# Tuning a minibinder against an archaeal HEPN domain protein

The target is a HEPN domain-containing protein from a Hadesarchaea archaeon. All structures and binding effects described here are computed, not measured.

Target sequence: MNLRECFEKGLLVKGRASEATVESTIRLAKHSIERAEGNFNMEYFDVAFTLAYQAMLHAARALLFRDGVKERSHACVVVYLKEKYRRNSRLIKYFNLLDSYRISRHEIVYRGGNIPREEASSVIEDAKDFLNTVENILKPQR

Starting design: SREERRARRRLRRELRRLYRKIRRLLPDAVDESQIDYYLDYAADDYGVFVVLLNFAYNRIPPGDRELAREVERLIDDMIEYLRRYGF

Predicted starting complex, target first:
């Protein structure tokens, strides 16, 4: 599915940008990382994985909300961001990770909830790095 | 779509019903009072709930077979929804 199809099917919708909404969405991303870390410390690695993915999604959504775009599909979030930031290889890497983790979380059940510690730790670290990168993008330019 | 919205409403109703039954089996991640907030704000991100339901499913006492079947069915229905509608 391409960007045009995302809008035509109503999976991305134009709306009003709001600085307060962007800020509250970043706070949700930070909260999800904290919850992911708490569950990681309890050795609930399947839960930690999913909450870290959610943090990445919220960070990506903040970029959409700054542009006045609201998603109705997680897949279309990735489509939008990969087109907008197509020349930024570091961001494209994180968008590919976000999409990979979106798909991987569907498969946790088939793995019996067996997520290795190292896999959960990697997703948490990616979420922290991605959130920091997004926050830098969102800073006002001088 | 109308079909997607109807599926979403059914899954949310089933999730609320079962969440109350399995609350003691759940990790400290998403409280029952937060279900609507997560689904409305995150465009019905049932992905987190699939994992939470699976966590609880693995901890259901062996004698409670009906609850286990209900939770397993909801997990399957949610996975189908996520795949079908691009979540």
């Amino acid at each position: 599915m391409n960007l045009r199809e995302c809008f035509e099917k109503g999976l991305l919708v134009k709306g009003r940008a709001s600085e307060a909404t962007v800020e509250s969405t970043i706070r949700l991303a930070k909260h999800s990382i904290e919850r992911a870390e708490g569950n990681f410390n309890m050795e609930y690695f399947d839960v930690a994985f999913t909450l870290a993915y959610q943090a990445m999604l919220h960070a990506a959504r903040a970029l959409l909300f700054r542009d006045g775009v609201k998603e109705r599909s997680h897949a279309c979030v990735v489509v939008y961001l990969k087109e907008k930031y197509r020349r930024n290889s570091r961001l494209i890497k994180y968008f590919n990770l976000l999409d990979s983790y979106r798909i991987s979380r569907h498969e946790i059940v088939y793995r019996g909830g067996n997520i290795p510690r190292e896999e959960a730790s990697s997703v948490i670290e990616d979420a922290k790095d991605f959130l920091n990168t997004v926050e830098n993008i969102l800073k006002p330019q001088r | 779509s109308r079909e997607e919205r109807r599926a979403r409403r059914r899954l949310r109703r089933e999730l609320r019903r079962l969440y109350r039954k399995i609350r003691r089996l759940l990790p400290d991640a998403v409280d029952e009072s937060q279900i609507d907030y997560y689904l409305d704000y995150a465009a019905d991100d049932y992905g987190v709930f699939v994992v939470l339901l699976n966590f609880a499913y693995n901890r259901i006492p062996p004698g409670d077979r009906e609850l286990a079947r209900e939770v397993e069915r909801l997990i399957d229905d949610m996975i189908e929804y996520l795949r079908r509608y691009g979540f």

The 87-residue binder has four helices. Its helix 3 lies against the target's V47, T50 and V109, while helix 4 reaches H106 and V109. The loop before helix 2 meets the target's R35 and N39, and the loop after it and the C-terminus approach R72 to H74. Each step changes the parent sequence, meaning the best design so far. Changed residues always belong to the binder.

## Step 1: Y46->W and L82->I

Y46, in helix 3, has no stable target contact, and L82, in helix 4, rests on the target's H106. The variant's predicted affinity increases greatly, and it becomes the parent sequence.

W46 also lacks stable contacts, and I82 only grazes the target's V109 and Y110. However, the binder shifts: its D28 and D31 gain salt bridges to the target's R35, while its D45 loses one to R105. The new pose may explain the gain, but neither change can be credited alone.

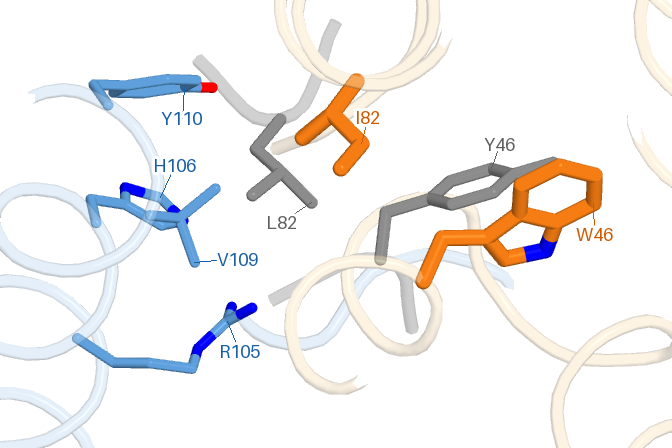
L82->I and Y46->W near target R105, H106, V109 and Y110, with old side chains gray, new ones orange and target residues blue. In every panel, a dashed line is a polar contact in that particular model; a bond that most other predictions lack is treated as absent in the text.

## Step 2: D31->G

Loop residue D31 forms a salt bridge with the target's R35. Computationally, the variant binds far less favorably than the parent sequence.

G31 makes no lasting contact. Glycine removes the side chain and frees the backbone, so a looser loop may matter more than the lost charge.

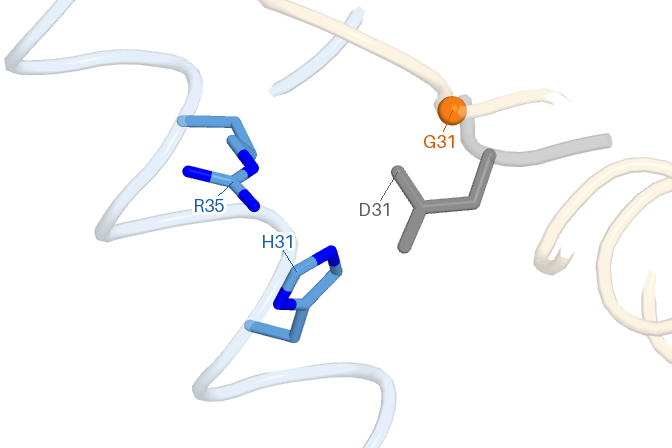
D31->G beside target H31 and R35.

## Step 3: A42->H and R83->Y

A42, in the loop before helix 3, sits against the target's R72, and R83, in helix 4, brushes Y110. The model says these changes greatly weaken the interface.

H42 still meets R72, Y83 finds no partner, and the binder's F87 leaves the target's L11. These modest differences do not explain so large a drop.

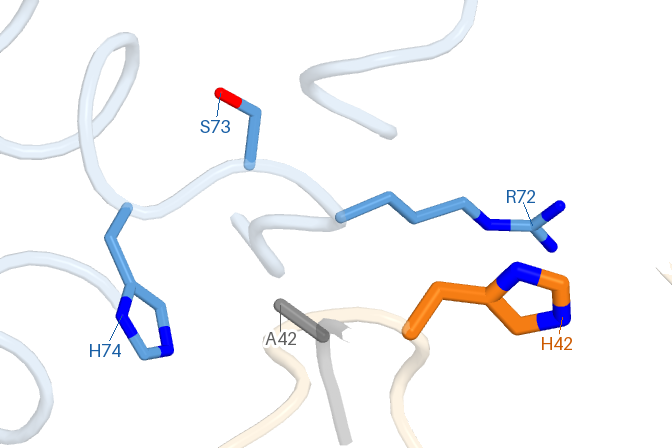
A42->H beside target R72, S73 and H74.

## Step 4: A43->L and F55->H

In helix 3, A43 grazes the target's R72, and F55 lies against its Y44 and V47. Predicted recognition of the target is far poorer than with the parent sequence.

L43 has no stable contact. H55 keeps the target's Y44 and hydrogen-bonds to D46, but loses V47. A polar ring may suit this hydrophobic patch poorly, though L43 could also contribute.

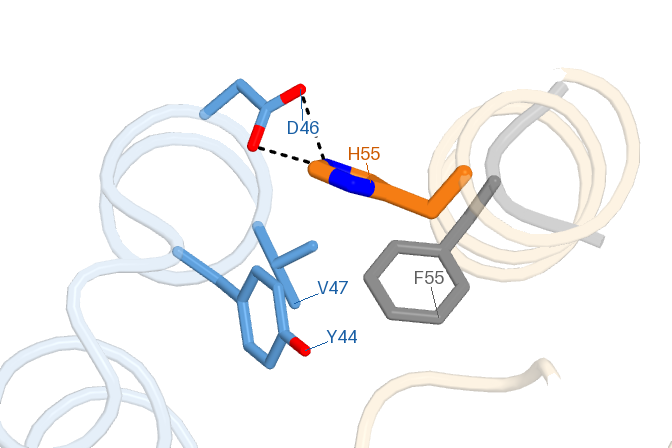
F55->H beside target Y44, D46 and V47.

## Step 5: D44->Y

D44, at the start of helix 3, touches the target's H74 and hydrogen-bonds through its backbone to R105. The computed effect is affinity-reducing.

The new tyrosine only skims H74, and the R105 bond is gone. A short acidic side chain probably fits this basic neighborhood better, and aspartate also stabilizes the first turn of a helix.

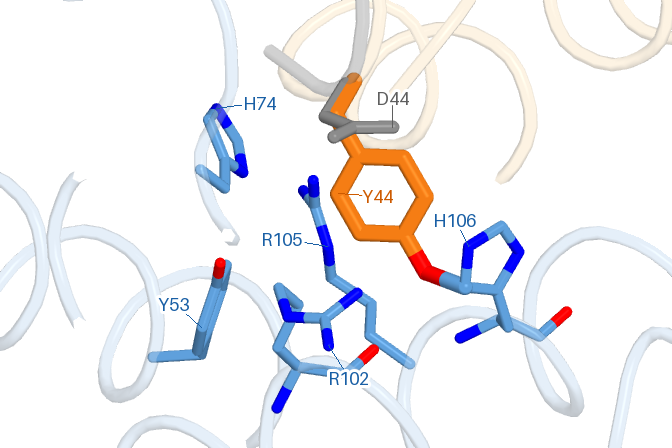
D44->Y among target Y53, H74, R102, R105 and H106.

## Step 6: F55->M

This time the ring against the target's Y44 and V47 is replaced on its own. Predicted affinity falls steeply.

The model cannot place this variant reliably, so its contacts are unknown. Together with step 4, the result suggests that the site prefers a flat, nonpolar ring to either a polar ring or a flexible hydrophobic chain.

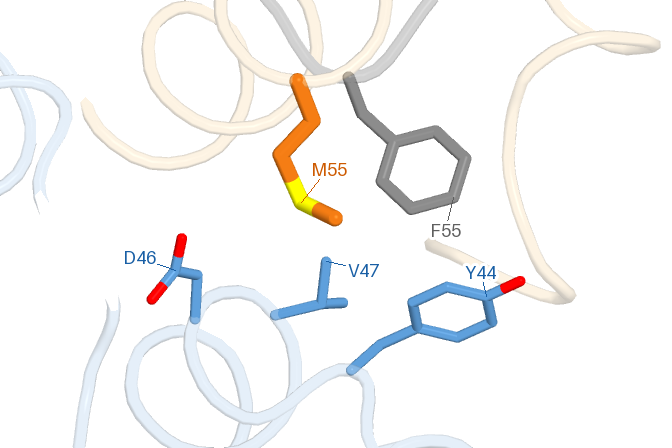
F55->M with target Y44, D46 and V47.

## Step 7: D44->A and V48->L

D44 meets the target's H74 and R105, while V48, a turn further along helix 3, rests on T50. The variant's predicted affinity decreases.

L48 reaches the target's L51 as well as T50, but A44 loses its contacts, and the binder's D45 loses a hydrogen bond to H74. This fits a preference for aspartate at 44, although the leucine's effect cannot be separated.

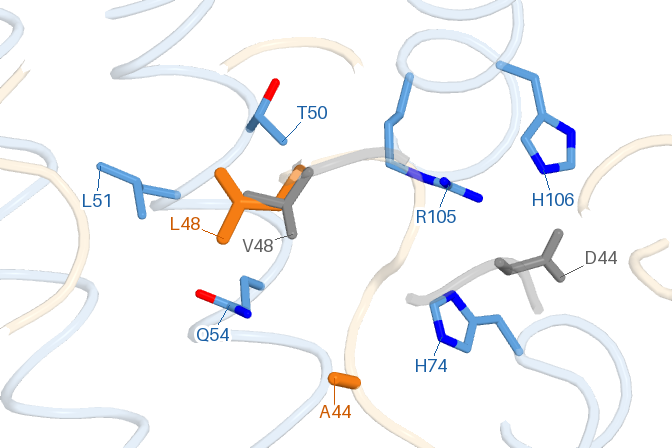
V48->L and D44->A near target T50, L51, Q54, H74 and R105.

## Step 8: N54->R

N54, in helix 3, has no persistent target contact. Computationally, the variant binds more favorably than the parent sequence and replaces it.

R54 hydrogen-bonds to the backbone of the target's I108 and V109 and lies against G112. These residues sit where a helix ends, and arginine probably has the reach and positive charge to cap its exposed carbonyls. The binder's D45 also gains a hydrogen bond to the target's Q54.

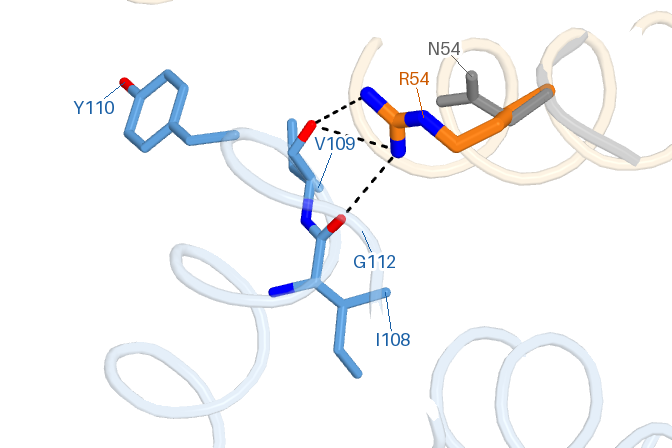
N54->R beside target I108, V109, Y110 and G112.

## Step 9: A42->L and D44->R

A42 sits against the target's R72 and S73, and D44 meets H74 and R105. The model says the changes weaken the interface.

L42 reaches the target's Q54, L57, H58 and R61, but the binder's Y41 and D45 lose their hold on R61. R44 puts a positive charge near the target's R72. Repulsion and displacement by the larger leucine are both plausible causes.

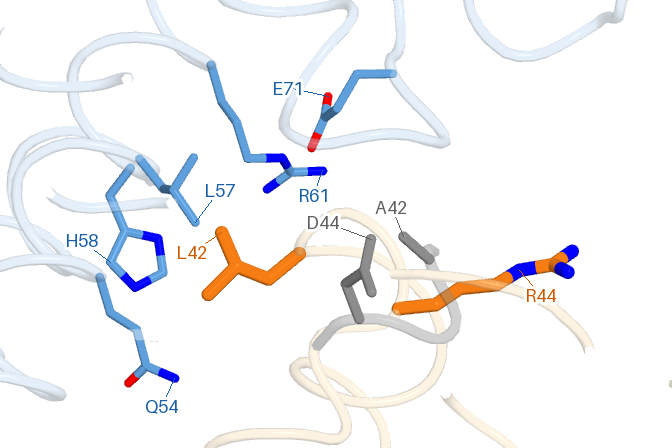
A42->L and D44->R near target Q54, L57, H58, R61 and E71, with the old binder laid onto the new pose.

## Step 10: Y41->H

Loop residue Y41 lies against the target's R61, F65 and K70. Predicted recognition is about equal to that of the parent sequence, which is retained.

H41 keeps R61 and F65 but loses K70, suggesting that a smaller ring supplies the packing that matters here.

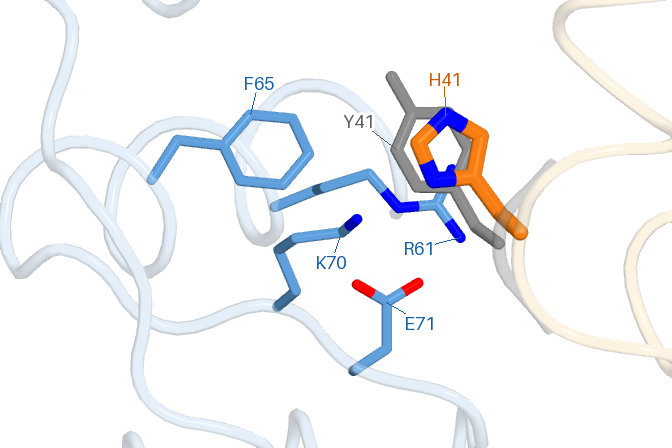
Y41->H beside target R61, F65, K70 and E71.

## Step 11: Y38->S and D40->E

Y38, in helix 2, covers the target's Q54 and H58, and D40, in the following loop, grazes K70. The pair is computed to be affinity-reducing.

Neither new residue holds a contact, and the binder's D45 loses its bond to the target's Q54. Serine cannot cover the surface that tyrosine does, which may explain the drop, but E40 could share responsibility.

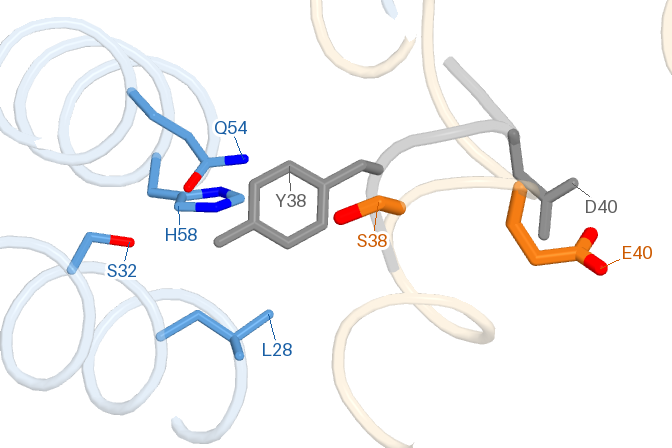
Y38->S and D40->E with target L28, S32, Q54 and H58.

## Step 12: V50->L

V50, in helix 3, rests on the target's V109. With this change, predicted affinity falls.

L50 touches the same residue. The binder's R54 gains a bond to the backbone of the target's Y110, while D44 loses its bond to R105. The longer side chain may nudge the helix, though the contacts give no clear answer.

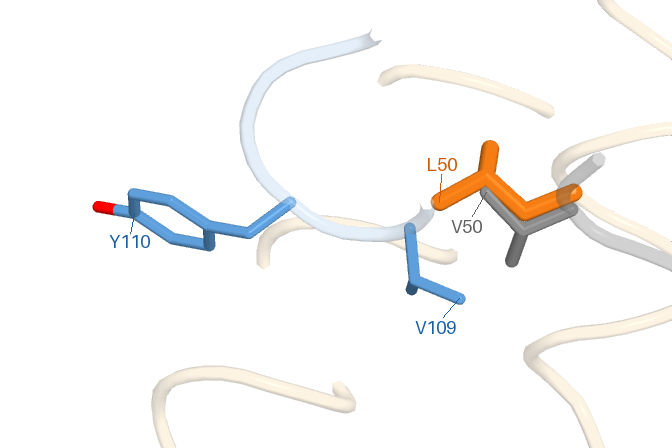
V50->L beside target V109 and Y110.

## Step 13: D28->E and D31->N

Both loop aspartates form salt bridges with the target's R35, and the backbone of D28 hydrogen-bonds to N39. The variant's predicted affinity is roughly maintained, and the parent sequence stays.

E28 keeps the N39 bond and N31 grazes R35, but both salt bridges disappear. They therefore seem dispensable, which supports loop flexibility as the explanation for step 2.

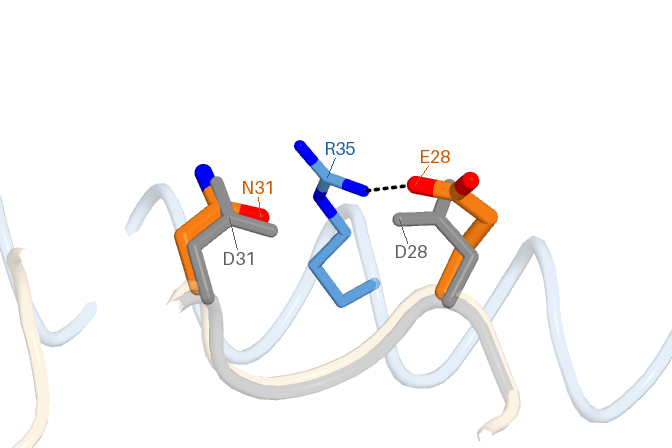
D28->E and D31->N beside target R35.

## Step 14: Y41->H and F87->D

Y41 meets the target's R61, F65 and K70. The C-terminal F87 touches M1 and L11 and hydrogen-bonds through its backbone to R102. Computationally, the variant binds more favorably and becomes the parent sequence.

H41 again keeps R61 and F65. D87 hydrogen-bonds to the target's S73 and the backbone of H74 and A75, where a helix begins and exposed amides suit a carboxylate. Since Y41->H alone makes little difference, D87 probably supplies the gain.

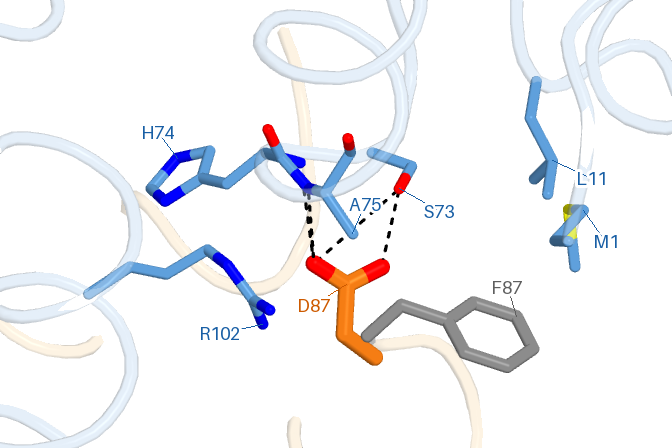
F87->D with target M1, L11, S73, H74, A75 and R102.

## Step 15: D45->T and D87->L

D45, in helix 3, forms a salt bridge with the target's R61 and a hydrogen bond with H74, although it lies near the like-charged E71. D87 bonds to S73 through A75. The model says the changes greatly weaken the interface.

T45 only brushes the target's Q54, and L87 grazes R72 and Y110. The binder's Y38 and H41 also lose packing. Removing both acidic anchors around H74 likely causes the drop, in unknown shares.

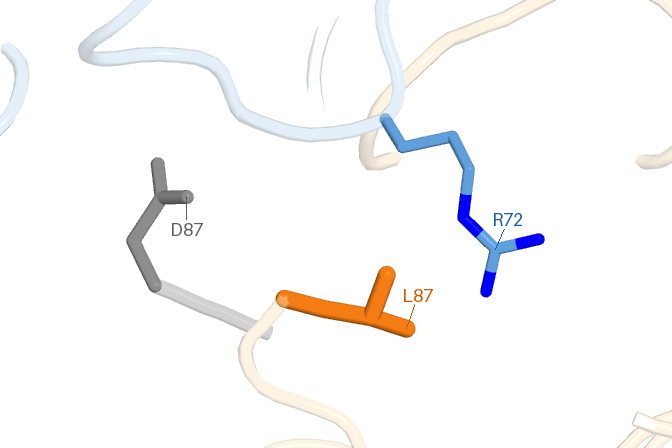
D87->L near target R72, with the old binder laid onto the new pose.

## Step 16: D28->S and D40->E

D28 engages the target's R35 and N39, and the backbone of D40 hydrogen-bonds to K70. Predicted recognition is far poorer than with the parent sequence.

Neither replacement keeps a contact, and the binder's D45 and D87 lose bonds to the target's H74. Unlike E28, S28 loses the N39 bond, which may matter. However, E40 also appears in step 11, so either change could be responsible.

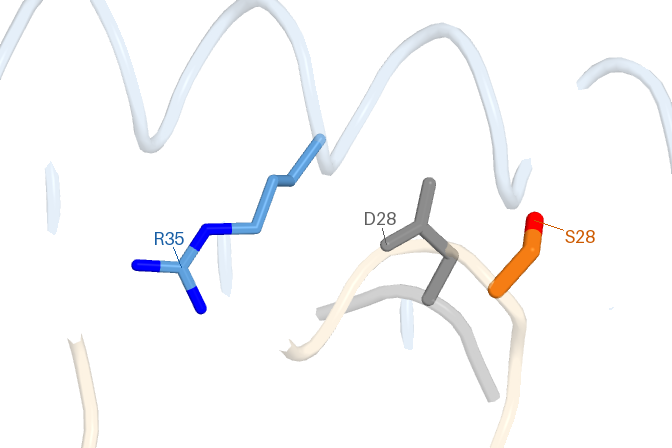
D28->S beside target R35.

## The final design

The best design comes from step 14 and carries Y46->W, L82->I, N54->R, Y41->H and F87->D. It is predicted to bind far better than the start, with a confidently modelled interface.

Final sequence: SREERRARRRLRRELRRLYRKIRRLLPDAVDESQIDYYLDHAADDWGVFVVLLRFAYNRIPPGDRELAREVERLIDDMIEYIRRYGD

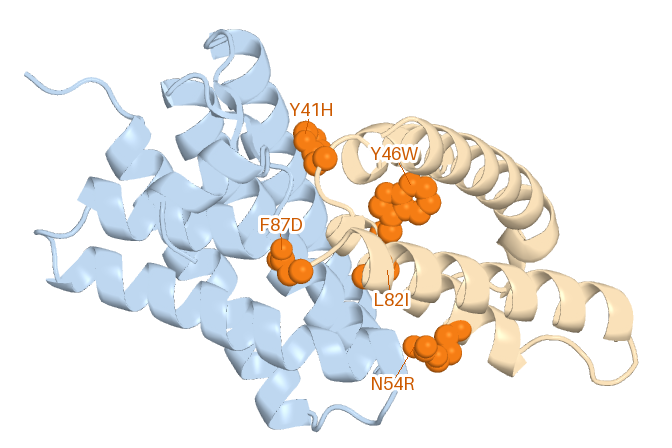
The final complex, with the target pale blue, the binder pale orange and changed side chains as orange spheres.

## What this target wants

The predictions favor a binder that combines hydrophobic packing with polar anchors at the ends of target helices. For packing, they favor phenylalanine at 55 against the target's Y44 and V47, valine at 50 against V109, and tyrosine or histidine at 41 against R61 and F65. For anchoring, they favor arginine at 54 facing the backbone of the target's I108 and V109, and aspartates at 44, 87 and probably 45 around H74.

W46 and I82 are favored as a pair. Evidence for Y38, D40, a small residue at 42 and an acid at 28 comes only from combined changes. The predictions argue against glycine at 31, leucine at 50, methionine at 55 and replacing D44, particularly where a new positive charge would face the target's R72.